Student: What is the target?

Tutor: A DUF721 domain-containing protein from Thermoflexibacter ruber. Its site is mostly helical, mixing hydrophobic patches with charged side chains.

Student: The target sequence is: MRQSEVSSLGEAIDAYLKAYRLKDRYQEAGIVVSWTELMGAPIARYTQRIFIKNKTLFVEISSAPLKNELLMSKNQIIKILNQNAGGNLVEEVIFL

The starting 79-residue minibinder is: MSKKLKKALKKYKKVKKKIEKIMAEVPGGVEDANPEQMKELEKLAKELYELASAVMVEYAKEPADESEEEVIDAFKKNQ

Here is the predicted structure of the unmutated complex.
């Protein structure tokens, strides 16, 4: 194995990791805005935190009654968010 | 909608379109972007995330007359 081949492999791995982090950041930005637009301003007003990690969406809702209603509709929320994203972006939702 | 929220949304959408335009020029996906495209995409993605966060913050500041119960009732009707 030549030295240039080893160096090229390291560069390819680094480029792949950068592309992955780029996709992750783009996706996270999209979910924040998508939540806001799909749920509407009133629900967004009660949303304290929202982020996605490993296809799990974490949402903090400052209203316990609203959180309970959203939790009861978890599967529908997942479906709508994925339809809007055009893929399998969210597999699980956890209300904090 | 407040002027700050409209501005943040407009800027968010503009940056998003820039990213999408660059990605459309890369047929194999972002993994095949050249170093110059990757550098620009990284800059735009960071900006996009910051703008998305700003949109969320400004949305939370929108004036609203709906009570908590009215918000819940509206959500239930839209199921």
């Amino acid at each position: 194995m030549r030295q240039s081949e080893v160096s090229s492999l390291g560069e390819a791995i680094d480029a792949y990791l950068k592309a992955y982090r780029l996709k992750d950041r783009y996706q996270e930005a999209g979910i924040v805005v998508s939540w806001t637009e799909l749920m509407g301003a009133p629900i967004a007003r009660y949303t304290q935190r929202i982020f996605i990690k490993n296809k799990t969406l974490f949402v903090e809702i400052s209203s316990a009654p609203l959180k309970n209603e959203l939790l009861m509709s978890k599967n529908q929320i997942i479906k709508i968010l994925n339809q809007n994203a055009g893929g399998n972006l969210v597999e699980e939702v956890i209300f904090l | 909608m407040s002027k700050k929220l409209k501005k943040a949304l407009k800027k968010y959408k503009k940056v998003k379109k820039k990213i999408e335009k660059i990605m459309a020029e890369v047929p194999g996906g972002v993994e095949d972007a050249n170093p110059e495209q990757m550098k620009e995409l990284e800059k735009l993605a960071k900006e996009l995330y910051e703008l998305a966060s700003a949109v969320m913050v400004e949305y939370a500041k929108e004036p609203a007359d709906e009570s908590e119960e009215e918000v819940i009732d509206a959500f239930k009707k839209n199921q």

Tutor: Everything said here about binding, structures and outcomes alike, is computed rather than measured.

Student: The first candidate swaps I72→V in binder helix 3, where isoleucine touches target P65, L66 and E69. What happens?

Tutor: The swap is predicted to be harmless. Valine keeps all three contacts, so the extra carbon seems dispensable. Only improvements carry forward, so the starting design remains the incumbent.

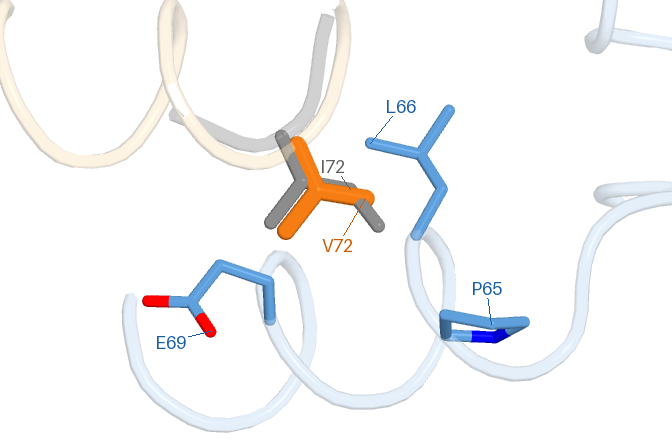
I72→V, with the old side chain gray, the new one orange, and target P65, L66 and E69 blue. Only one of the repeated predictions is pictured each time, with dashes for its possible hydrogen bonds; the text counts only contacts that most of the models share.

Student: What about Y59→M with F75→W? Y59, in helix 2, touches target T36, A41 and A44; F75, in helix 3, meets M39, I43, E69, L70 and S73.

Tutor: This pair is predicted to be helpful and enters the incumbent. Methionine keeps T36 and A44. Tryptophan trades E69 for I77 and hydrogen-bonds to S73. Its larger ring and NH may suit this largely hydrophobic patch, but neither swap earns separate credit.

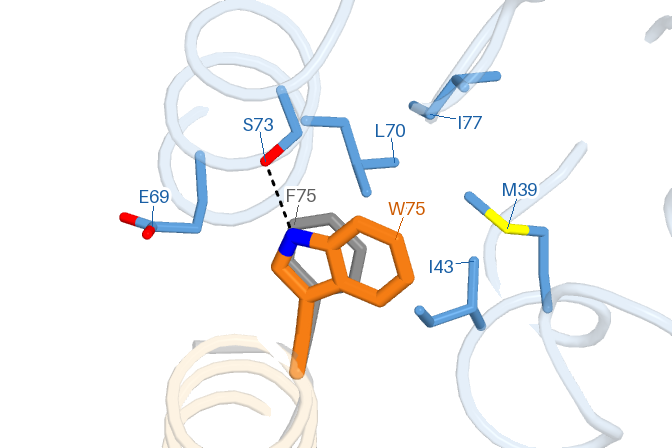
F75→W among target M39, I43, L70, S73 and I77.

Student: And M23→F, at a helix 1 position without steady target contact?

Tutor: It is predicted to be tolerated, leaving the incumbent unchanged. Phenylalanine reaches target L22 and Y26, so added contact need not mean improvement.

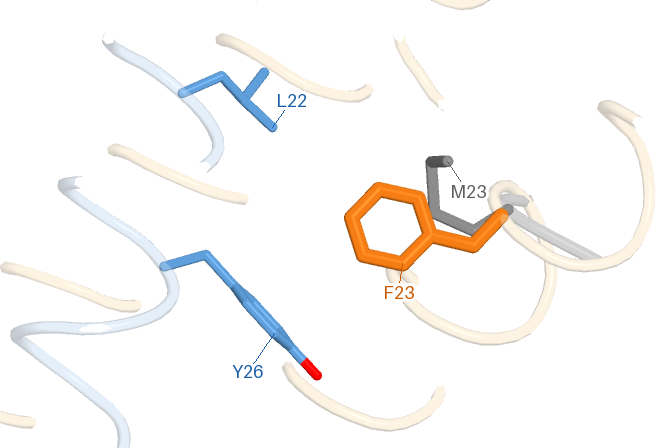
M23→F near target L22 and Y26, with the old binder overlaid on the new pose.

Student: L41→A with L48→D? In helix 2, L41 touches target L22, and L48 touches Y26 and A29.

Tutor: That is predicted to be severely damaging and is dropped. Both positions largely disengage, and binder E31 loses its salt bridge to target K23. Stripping hydrophobic cover and adding charge probably hurts.

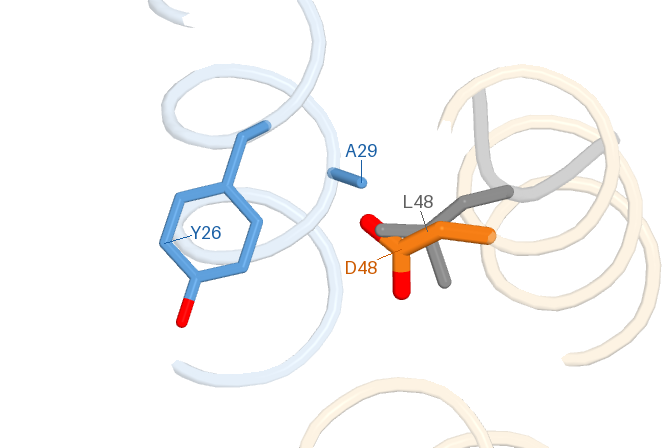
L48→D beside target Y26 and A29.

Student: How about the loop swaps E62→V and S67→L? E62 rests against target R45; S67 grazes Y46.

Tutor: They are predicted to be harmful, so neither stays. Valine touches target A41 and makes a backbone hydrogen bond to R45, while leucine finds no steady partner. Exposed hydrophobic surface may be the cost.

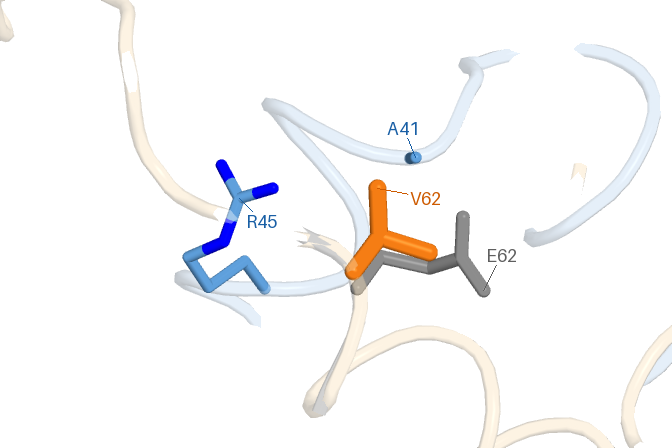
E62→V near target A41 and R45, with the old binder overlaid on the new pose.

Student: V55→Q, where helix 2 only brushes target V33 and T36?

Tutor: The incumbent stays, as this is predicted to be damaging. Glutamine remains marginal, and binder E20 loses its hydrogen bond to target Y26. The local contacts don't explain it.

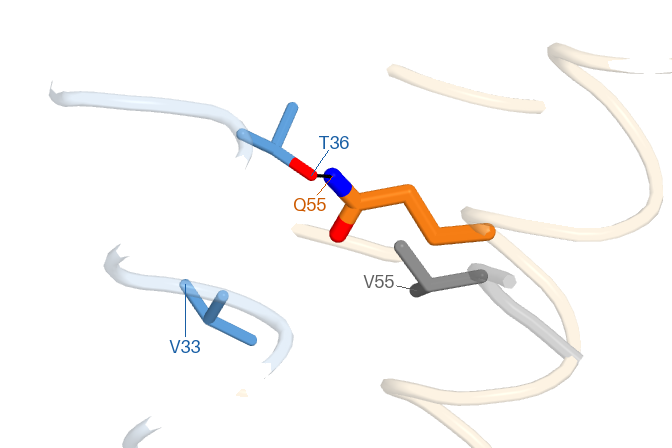
V55→Q beside target V33 and T36.

Student: Next door, M56 contacts target V32 and I50. What does M56→L do?

Tutor: It is predicted to be advantageous and joins the incumbent. Leucine settles against target T36, A44 and T47, while binder M59 gains target G40 and binder A60 gains A44. The shorter, branched chain may seat helix 2 more snugly.

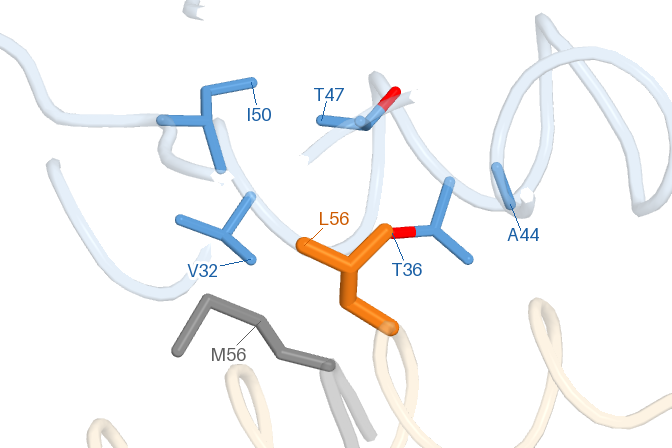
M56→L among target V32, T36, A44, T47 and I50, with the old binder overlaid on the new pose.

Student: A45→S with L48→F? In helix 2, A45 touches target R25, and L48 lies against Y26 and A29.

Tutor: Together they are predicted to be harmless, but aren't kept. Serine hydrogen-bonds to R25 and phenylalanine retains both partners, while binder K16 loses Y26. Gains and losses may cancel.

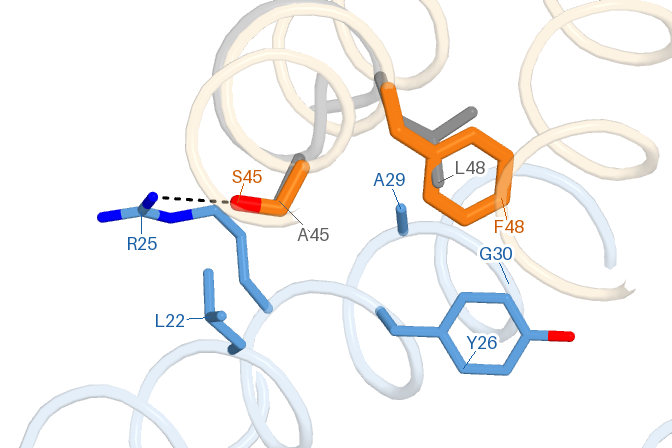
L48→F and A45→S near target R25, Y26 and A29.

Student: And L9→F with A52→V? L9, in helix 1, skims target V33 and E37; A52, in helix 2, sits against A29 and V32.

Tutor: This candidate is predicted to be very harmful and is discarded. No reliable binding arrangement emerges, so new contacts are unknown. Valine may crowd a tight spot, though phenylalanine could also be responsible.

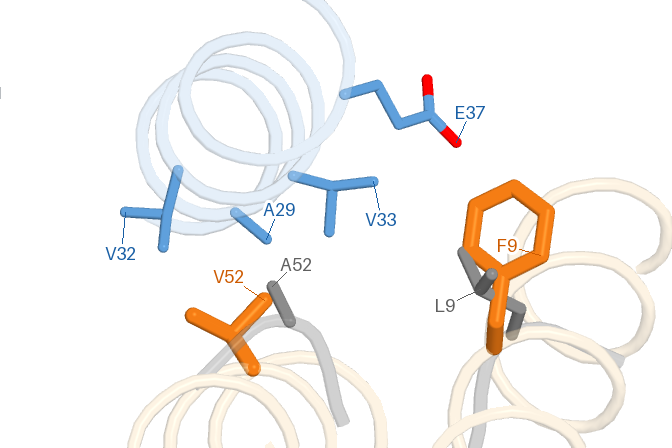
A52→V and L9→F with target A29, V32, V33 and E37.

Student: What of L56→G, where leucine meets target T36, A44 and T47?

Tutor: Glycine is predicted to be highly damaging, so leucine stays. Steady contact there vanishes, and binder A60 loses A44. Glycine probably leaves a cavity and may loosen the helix.

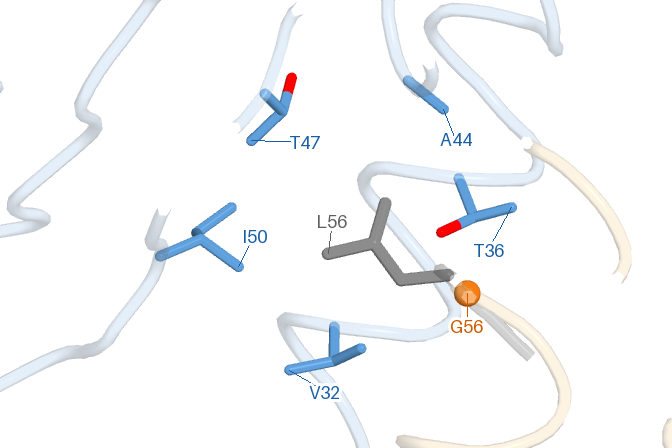
L56→G near target T36, A44 and T47.

Student: A60→W with E66→L? A60, in helix 2, touches target A44; loop residue E66 has a backbone hydrogen bond to R45.

Tutor: Neither is kept: the combination is predicted to be strongly harmful. Tryptophan reaches target R45, Q48 and the T47 backbone, and leucine finds P42, but binder L56 loses T36 and T47. The bulky ring perhaps displaces existing packing.

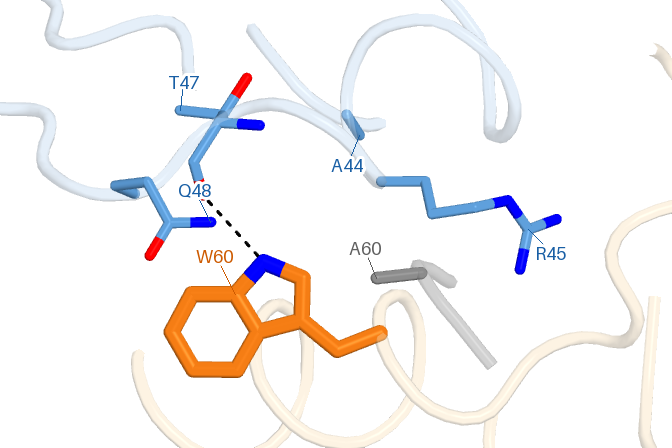
A60→W beside target A44, R45, T47 and Q48.

Student: V71→A with W75→F? In helix 3, V71 touches target P42 and L66, while W75 fills the patch around I43 and hydrogen-bonds to S73.

Tutor: These are predicted to be tolerated, without replacing the incumbent. Alanine touches target P42 and Y46; phenylalanine loses I77 and the hydrogen bond but regains E69. That bond therefore seems optional.

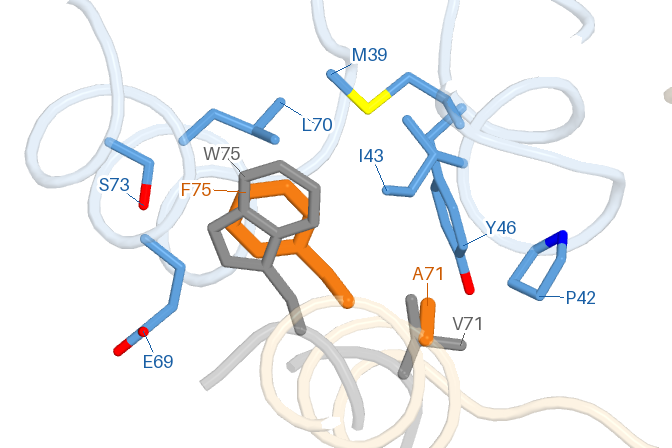
W75→F and V71→A among target P42, I43, Y46, E69 and S73.

Student: L56→K with E68→F? L56 contacts target T36, A44 and T47; E68, in helix 3, touches Y46 and P65 and hydrogen-bonds to S63.

Tutor: The pair is predicted to be severely damaging and is rejected. Lysine merely grazes target V32 and Q48; phenylalanine meets P65 and L66 without the hydrogen bond. Misplaced charge, the lost bond, or both could explain it.

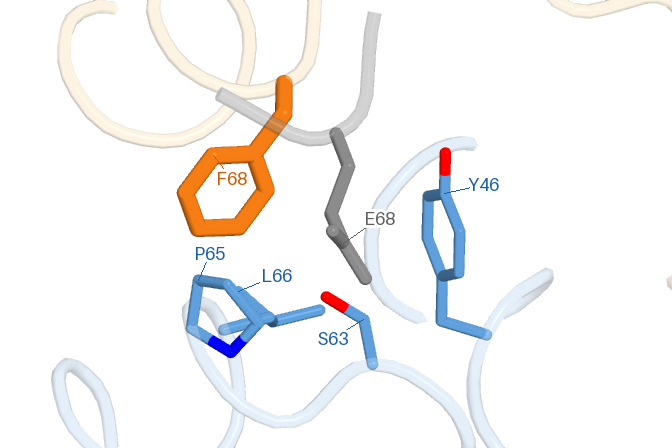
E68→F near target Y46, S63, P65 and L66.

Student: What about A45→S alone, where alanine touches target R25?

Tutor: It is predicted to be harmless, and alanine stays. Serine adds a hydrogen bond to R25, perhaps worth little because water competes for it.

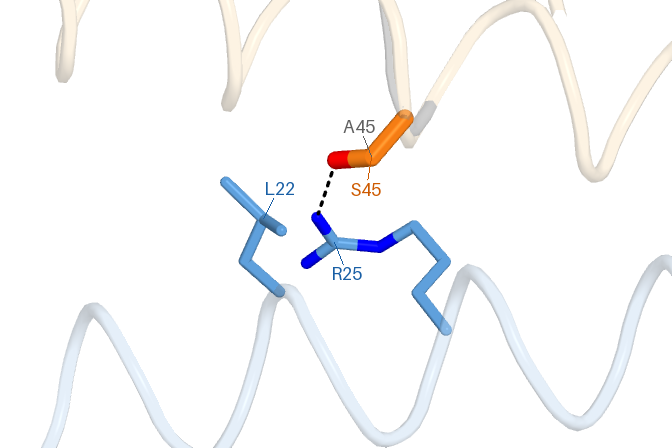
A45→S beside target L22 and R25.

Student: And L56→Y, replacing the leucine against target T36, A44 and T47?

Tutor: Tyrosine is predicted to be very harmful and isn't adopted. It hydrogen-bonds to the T47 backbone but loses leucine's packing, probably because the ring is too large.

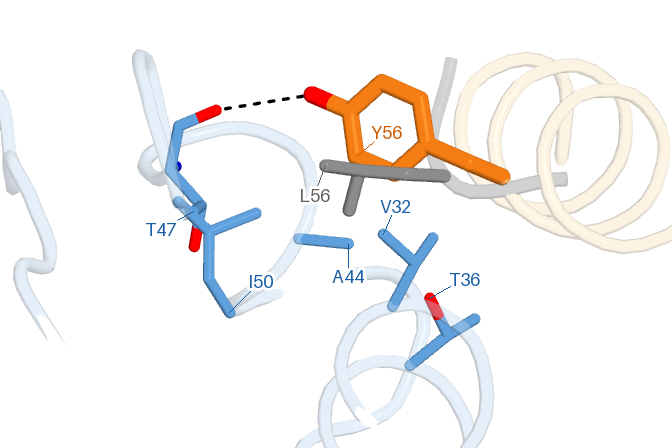
L56→Y near target T36, A44 and T47.

Student: Y49→Q, where helix 2 leans on target R25 and E28?

Tutor: This is predicted to be helpful, giving a new incumbent. Glutamine leaves E28 but touches and hydrogen-bonds to R25. A flexible amide may suit this charged surface better than a ring.

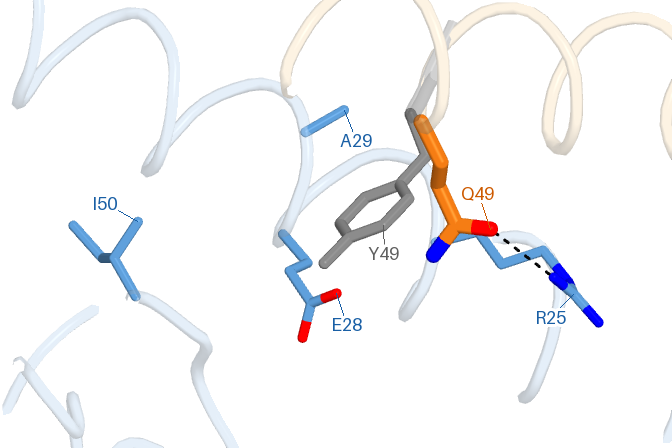
Y49→Q beside target R25 and E28.

Student: How does I72→V fare in this incumbent, with isoleucine still against target P65, L66 and E69?

Tutor: Again it is predicted to be tolerated, and isn't retained. The same contacts persist, suggesting either branched side chain suffices.

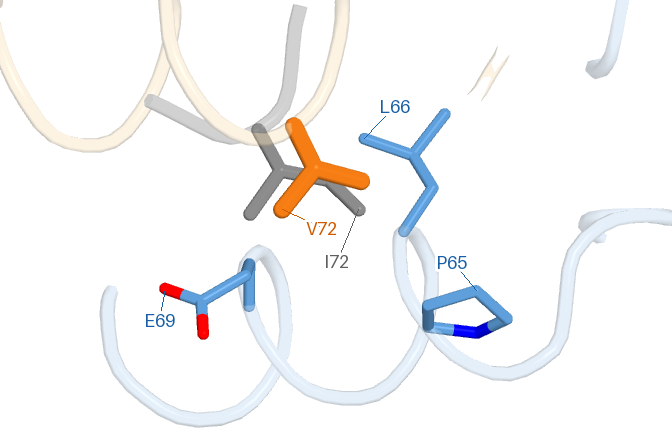
I72→V with target P65, L66 and E69.

Student: K17→A, in helix 1, where lysine has no steady target partner?

Tutor: The swap is predicted to be harmless, and the incumbent stands. Alanine has no partner either, so the position probably lies outside the interface.

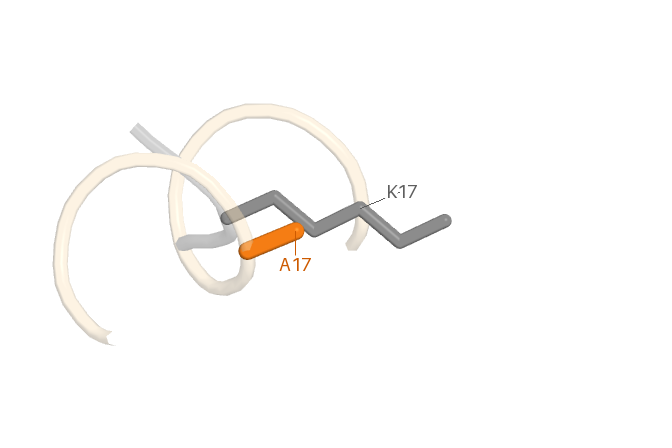
K17→A, with no target residue close enough to draw.

Student: E20→L with E31→I? E20, in helix 1, hydrogen-bonds to target Y26; loop residue E31 forms a salt bridge with K23.

Tutor: They are predicted to be tolerated, but don't carry forward. Both polar links disappear, leucine scarcely reaches Y26, and isoleucine meets target A15 and Y16. That new packing may compensate.

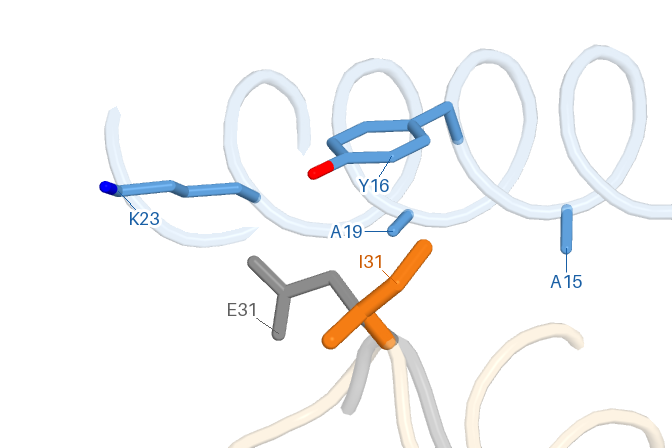
E31→I near target A15, Y16, A19 and K23.

Student: Which design is best overall?

Tutor: The one carrying M56→L, Y59→M, F75→W and Y49→Q. It is predicted to be far better than the start, with a confidently modelled interface.

Its sequence is: MSKKLKKALKKYKKVKKKIEKIMAEVPGGVEDANPEQMKELEKLAKELQELASAVLVEMAKEPADESEEEVIDAWKKNQ

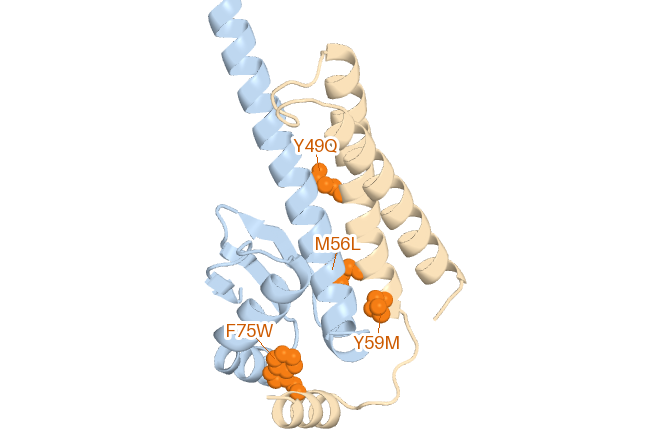
The final complex, with the target pale blue, the binder pale orange, and side chains differing from the start as orange spheres.

Student: So what does this target want from a binder?

Tutor: The predictions favor closely fitted hydrophobic packing along helix 2. Binder position 56 is clearest: leucine against target T36, A44 and T47 beats methionine, and far outperforms glycine or tyrosine. Paired swaps suggest keeping binder 41 and 48 hydrophobic against target L22, Y26 and A29, and binder 52 and 60 small.

They also favor an aromatic at binder 75 near target I43 and L70, with methionine at binder 59, and glutamine at binder 49 facing target R25. Binder E68's hydrogen bond to target S63 may be worth preserving. They disfavor glutamine at binder 55 and, on paired evidence, charge at 48 or 56 and hydrophobic swaps at loop positions 62 and 67. Above all, they discourage gaining new contacts at the expense of helix 2's fit.